User: The target is a DUF1801 domain-containing protein from a Chloroflexota bacterium.

Target sequence: MRSRAGMSPSAFDRYFDELGEAERRVAFAVRDAVREAVGDNPRVSETTKWNYPAWVHTGKRGNMCSIMGANGYVRLQFFRGAELSEAESRLEGTGKGMRHLKVWCDREFPGEAIRSLVSDAVSLHGSQGT

Starting minibinder sequence: SLLEEYKRLVREFERSSDPEERRRIRERIEEIMREVKKRIEEKAKRAGGELREDLESAAEFLQSVIDIGDKAFRSGIYAVEWVLSQ

This is the structural model for those sequences.
Amino acid sequence: MRSRAGMSPSAFDRYFDELGEAERRVAFAVRDAVREAVGDNPRVSETTKWNYPAWVHTGKRGNMCSIMGANGYVRLQFFRGAELSEAESRLEGTGKGMRHLKVWCDREFPGEAIRSLVSDAVSLHGSQGT
Amino acid sequence: SLLEEYKRLVREFERSSDPEERRRIRERIEEIMREVKKRIEEKAKRAGGELREDLESAAEFLQSVIDIGDKAFRSGIYAVEWVLSQ
Repeated sequence: MRSRAGMSPSAFDRYFDELGEAERRVAFAVRDAVREAVGDNPRVSETTKWNYPAWVHTGKRGNMCSIMGANGYVRLQFFRGAELSEAESRLEGTGKGMRHLKVWCDREFPGEAIRSLVSDAVSLHGSQGT
Repeated sequence: SLLEEYKRLVREFERSSDPEERRRIRERIEEIMREVKKRIEEKAKRAGGELREDLESAAEFLQSVIDIGDKAFRSGIYAVEWVLSQ
């Protein structure tokens, strides 16, 4: 029986299963932190984009964030990251919109930064206009 | 198929310890990804609404795989597969 949003959890599991062990553990922790920050917000859903698990918002330009594994760290990627608060100095990237936070497998988990960034993203996607 | 070539190159890359061989394989993988990204961008120009936004996001996603390189190539299989099935 589906529990929320209609998306199967297996999409995240399938992708995470292809990561190295350390990256997989961090990816699950990031997923959990994103879920905590989103809570029961009815405008944010877990879904599949390009066969990848993603969070999307019902607002315009709704692709919100995704998780990508790397070597020794996991990326939390924000598709409209260039528009998020400049106060978060941890975002990296040179794309038109996409920015990311590196979450290192061998460092303290940055739960507060993740919660803050996700909250900002939800607010961004919920605003009127673009 | 381009997808099968991509998957084969990723396997070969993961098995190789020869720096020159790895460099050649990396270059070929990146060529494939740039071609796939170009196809997405061309489709996005003709699309509207949600599809256009998805295609634009997919292009940036593929660029992330290219930028990370080596360890992200296997992760990129999912996105390449999706794009080529369009």

Advisor: All structures and effects on binding here are computed rather than measured, with each outcome reflecting how a prediction judges the interface.

User: What does K71S do in the binder's helix 4?

Advisor: K71 rests against target N71. The mutant ranks about level with the starting design, which remains the reference, meaning the best design so far and the basis for each new mutant. Serine only grazes target A70 and N71, suggesting that the lysine's contact contributes little.

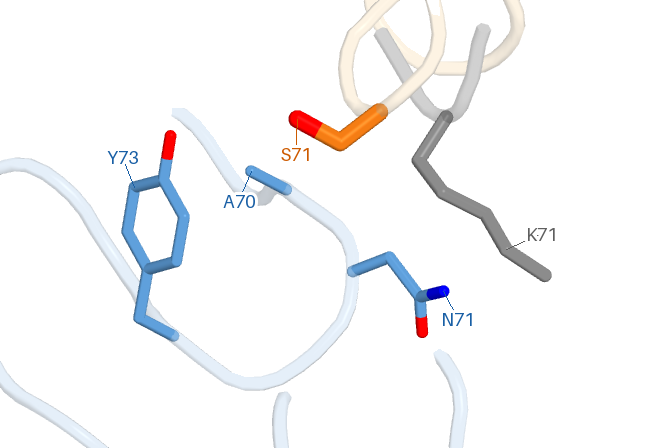
K71S beside target A70, N71 and Y73, with the old side chain gray, the new one orange and target residues blue. Here and below, any dashes link polar atoms that lie close in one sampled model; some don't hold up in repeat predictions, and the text doesn't count them.

User: In helix 3, binder E60 hydrogen-bonds to the backbone of target K96, G97 and M98 and lies against M98. What about E60I?

Advisor: The ranking hardly moves, so E60 stays. Isoleucine keeps the M98 contact without those hydrogen bonds. Elsewhere, binder E53 meets target N63 and binder S64 bonds to target R75, which may offset the loss.

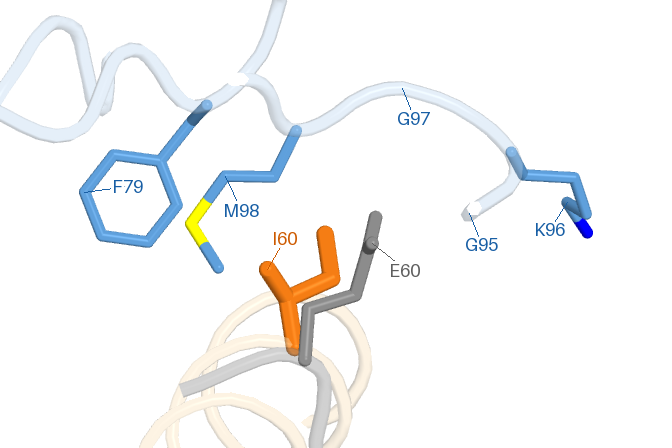
E60I with target F79 and G95 through M98.

User: How does Y78L fare in helix 4?

Advisor: Binder Y78 touches target R14, E18, N51 and Y52, and hydrogen-bonds to E18. This mutant ranks alongside the reference and is not kept. Leucine holds only N51 and Y52, while binder E53 gains contact with target N63. The reach to R14 and E18 appears dispensable.

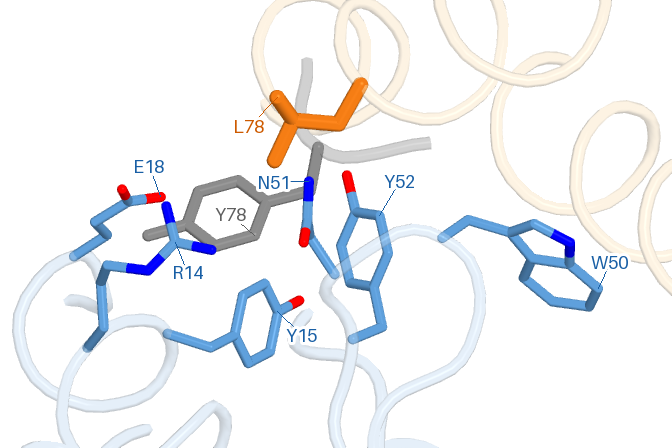
Y78L among target R14, E18, N51 and Y52.

User: And Y78H, replacing the same tyrosine?

Advisor: There is no real change in rank, and Y78 remains. Histidine keeps the hydrogen bond to target E18 and the contacts with N51 and Y52, and its backbone bonds to N51. Binder E53 again meets target N63. A smaller polar ring seems an adequate substitute.

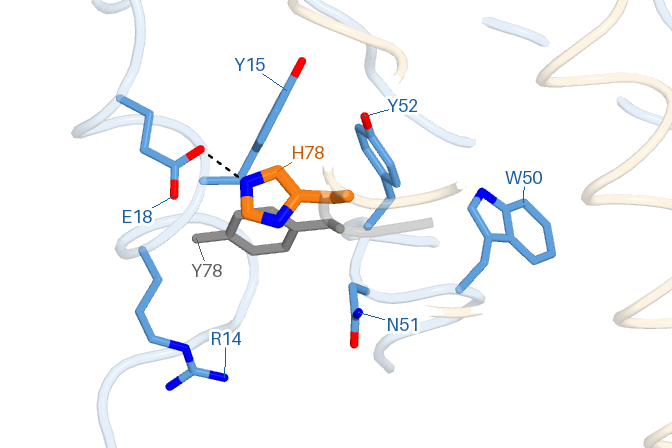
Y78H among target R14, E18, N51 and Y52.

User: Binder A79, also in helix 4, lightly brushes target W50 and Y52. What happens with A79G?

Advisor: It ranks about the same, leaving the reference as it is. Glycine retains only a faint contact with W50. The alanine's methyl group probably buries too little surface here for its removal to matter.

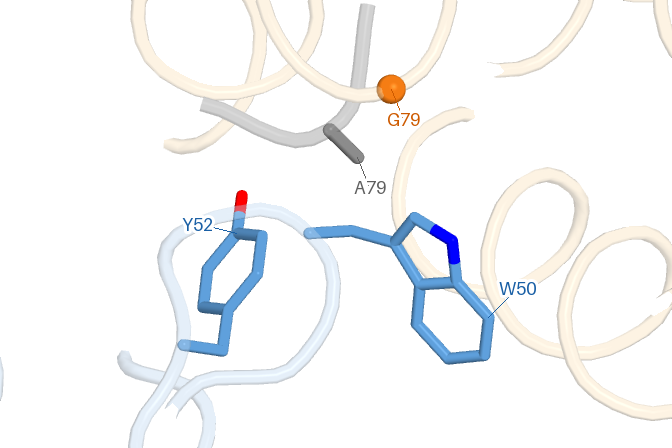
A79G near target W50 and Y52.

User: What about R74H on that helix?

Advisor: Binder R74 only just reaches target E18. The mutant holds a similar rank and is not carried forward. Histidine has no lasting target contact, while binder F61 picks up target Q77. Despite their opposite charges, the arginine and E18 apparently do little for each other.

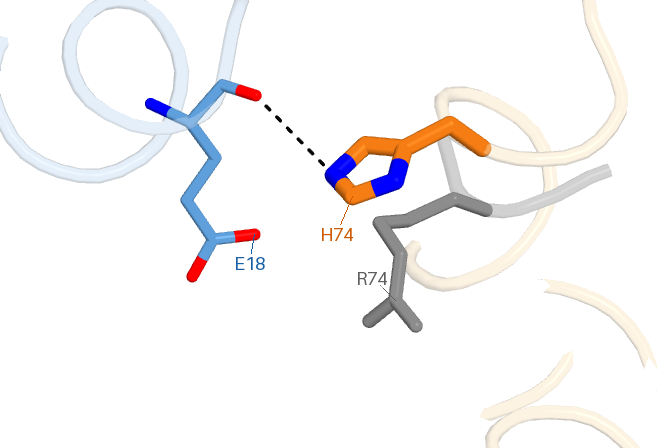
R74H near target E18.

User: Binder S64 in helix 3 sits against target M68 and hydrogen-bonds to target Q77. How does S64V compare?

Advisor: It is roughly tied with the reference, which stands. Valine only skims target R75, Q77 and M98. New contacts from binder F61, S75 and A79 to target Q77, M68 and Y52, respectively, may make up for the looser fit.

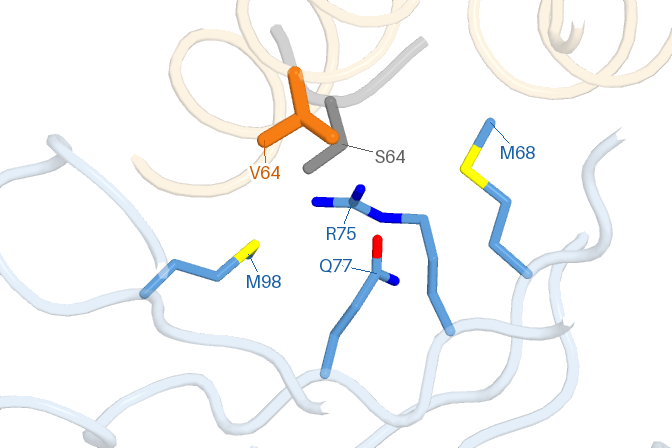
S64V with target M68, R75, Q77 and M98.

User: And S64A, replacing that same serine?

Advisor: This mutant ranks higher and becomes the reference. Alanine gives up the bond to target Q77 but, unlike valine, stays against target M68. Binder E53 also meets target N63, though that happens in neutral mutants too. The site probably suits a small nonpolar group, and alanine favors a helix more than serine or valine does.

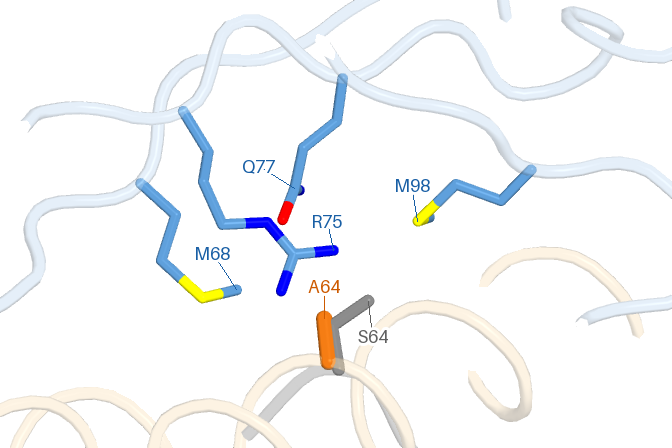
S64A with target M68, R75, Q77 and M98.

User: Binder D67 in helix 3 makes only glancing contact with target R75. What does D67E do?

Advisor: It ranks higher, so D67E joins S64A in the reference. Glutamate forms a salt bridge with R75, probably because its extra methylene brings the charge within reach. Binder S75 also gains a hydrogen bond to target Y52, and binder Y78 meets target W50 while losing its bond to E18. Binder V65 and K71 lose their hold on target M68 and N71, respectively.

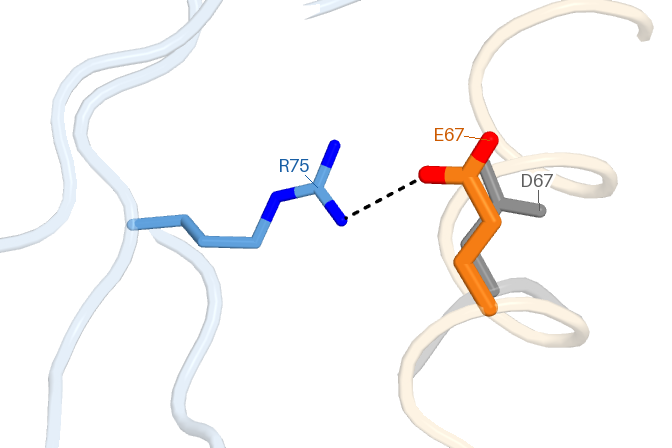
D67E beside target R75.

User: Binder E53 in helix 3 now lies against target R61 and N63 and hydrogen-bonds to the backbone of G62 and N63. What about E53K?

Advisor: The mutant ranks lower and is set aside. Lysine trades those contacts for a bond to the backbone of target K60. Binder D54 and E60 lose their bonds to target N63 and K96, although binder E50 and K71 gain contacts with target K60 and N71. Lysine cannot accept hydrogen bonds as glutamate does, and its charge likely sits poorly beside target K60 and R61.

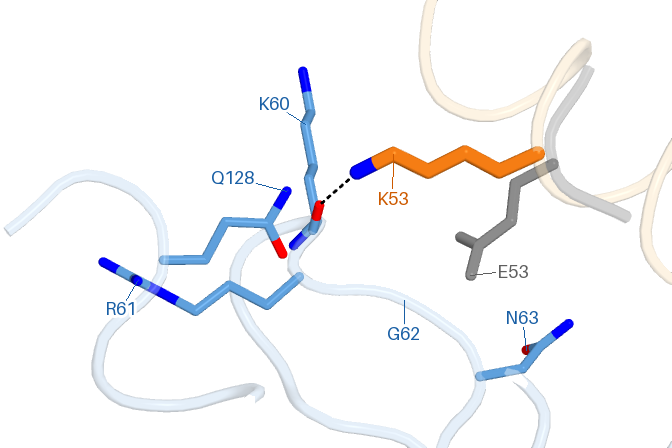
E53K with target K60, R61, G62 and N63.

User: How does E53R fare in place of that glutamate?

Advisor: It ranks far lower, and E53 stays. Arginine likewise bonds only to the backbone of target K60. Both results suggest that this basic loop disfavors a positive partner, but the contacts do not explain why arginine costs more.

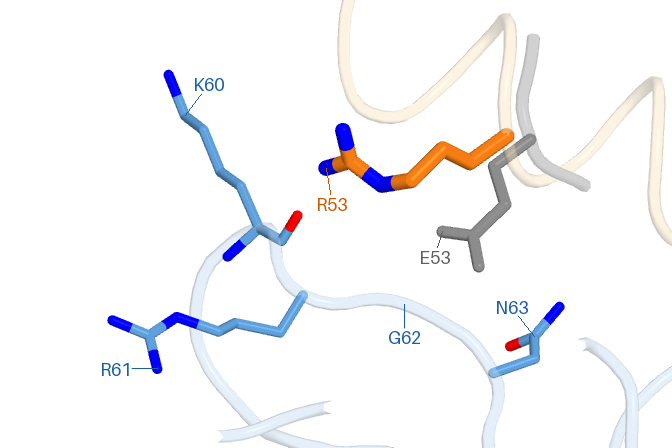
E53R with target K60, R61, G62 and N63.

User: Binder S75 in helix 4 touches target Y52 and hydrogen-bonds to it. What is the effect of S75D?

Advisor: The result is a lower rank, so serine is retained. Aspartate still touches Y52 but bonds to it through the binder backbone. Binder K71 gains a bond to target N71, while binder E53 loses its bonds to target G62 and N63, and binder E60 its bond to target K96. A larger, charged group may fit poorly here and shift the binder enough to disturb distant contacts.

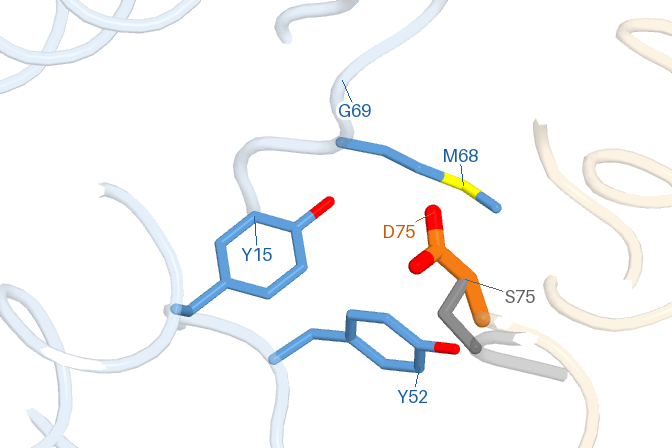
S75D among target Y15, Y52, M68 and G69.

User: In helix 3, binder F61 nestles against target W50, Y52 and M68. What happens with F61V?

Advisor: The mutant ranks higher, and the reference now carries F61V as well. Valine keeps W50 and Y52 and exchanges M68 for target F79. Binder D54 reaches target W50 and binder V65 regains M68, though the bonds from binder E53 to target G62 and binder E60 to target K96 disappear. The compact side chain may let the helix settle more snugly onto the aromatic patch.

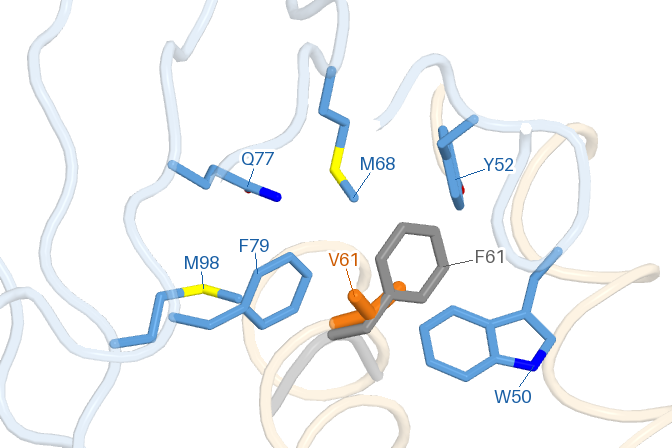
F61V among target W50, Y52, M68 and F79.

User: Binder K38 in helix 2 has no persistent contact with the target. What about K38R?

Advisor: Its rank is essentially unchanged, and it is not kept. Arginine does not engage the target either, and it preserves the charge, which likely explains the result. The contact between binder V65 and target M68 drops out at no evident cost.

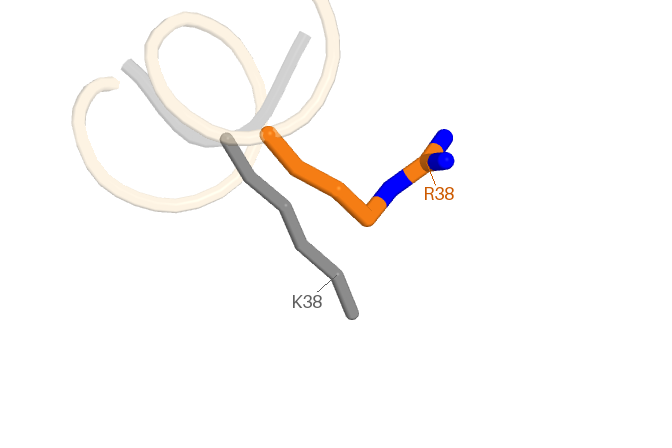
K38R, with no target residue near enough to show.

User: Binder D54 in helix 3 forms a salt bridge with target K49, touches W50 and hydrogen-bonds to N63. How does D54Q do?

Advisor: It comes out about even, so D54 remains. Glutamine makes just a hydrogen bond to K49, and binder V65 leaves target M68. Compensation may come from binder E53 and E60 regaining bonds to target G62 and K96, and from binder K71 meeting target A70.

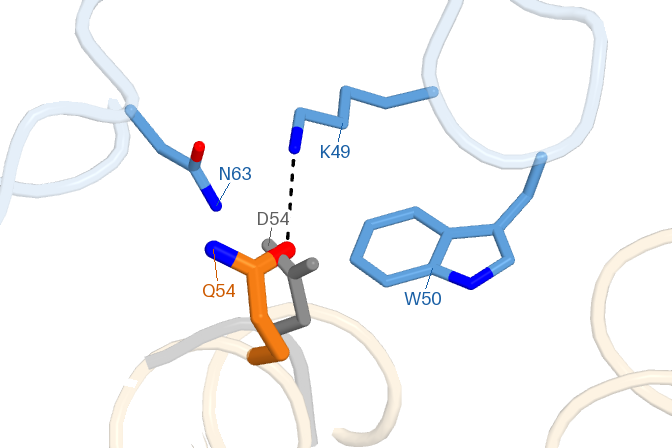
D54Q with target K49, W50 and N63.

User: Binder K71 now only brushes target G20, E23 and N71. What does K71P do?

Advisor: It ranks neither appreciably higher nor lower, and the reference stands. Proline rests on target A70 and N71, while binder V65 loses target M68. Proline often disrupts helices, so its tolerance may reflect a position near the start of helix 4.

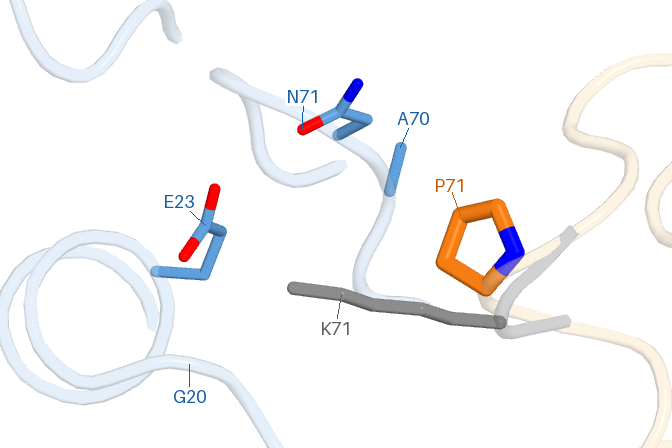
K71P near target G20, E23, A70 and N71.

User: In this reference, binder Y78 lies against target W50 and N51. How does Y78H compare here?

Advisor: The two rank about equally, and tyrosine stays. Histidine touches the same residues, suggesting that either ring can cover this part of the target.

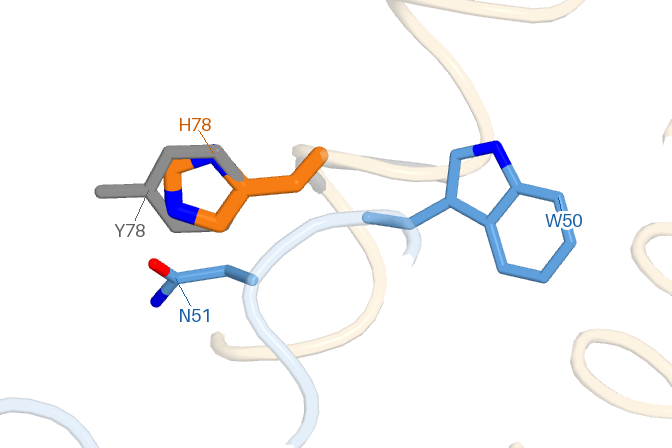
Y78H beside target W50 and N51.

User: Which design is best overall?

Advisor: The one combining F61V, S64A and D67E, all in helix 3. It ranks far higher than the start, and its interface is predicted with confidence.

Final sequence: SLLEEYKRLVREFERSSDPEERRRIRERIEEIMREVKKRIEEKAKRAGGELREDLESAAEVLQAVIEIGDKAFRSGIYAVEWVLSQ

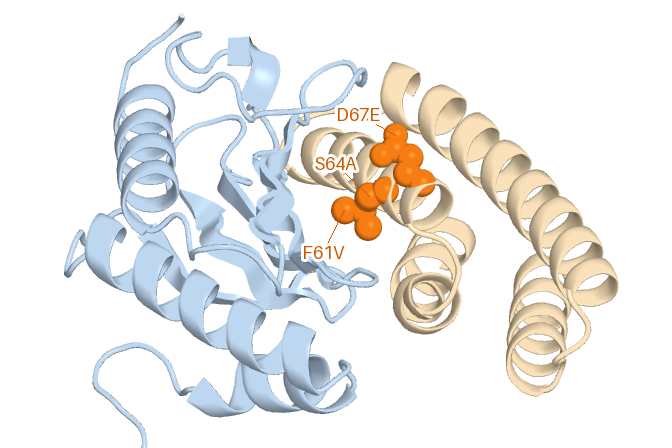
The final complex, with the target pale blue, the binder pale orange and the side chains of F61V, S64A and D67E as orange spheres.

User: What does this target want from a binder?

Advisor: The predictions favor compact nonpolar side chains in the middle of helix 3. Binder V61 meets target W50, Y52 and F79, while binder A64, V65 and I68 cover target M68. More bulk is not automatically useful: valine outranks phenylalanine at 61, and alanine helps at 64 where valine does not. Binder S57 and A58 also lie against target W50, though neither is varied here.

Around that center, they favor acidic residues facing the target's basic ones, most clearly binder E53 beside target R61 and binder E67, long enough to pair with target R75. Binder D54 pairs with target K49, and binder E60 bonds to the backbone of target G97 and M98, but each tolerates an uncharged replacement.

On helix 4, they favor serine over aspartate at 75, against target Y52, with binder Y78, A79 and W82 gathered around target W50. Binder positions 71, 74, 78 and 79 accept the replacements tried without benefit. For predicted binding, the things to avoid are aspartate at binder position 75 and a positive charge at 53, especially arginine.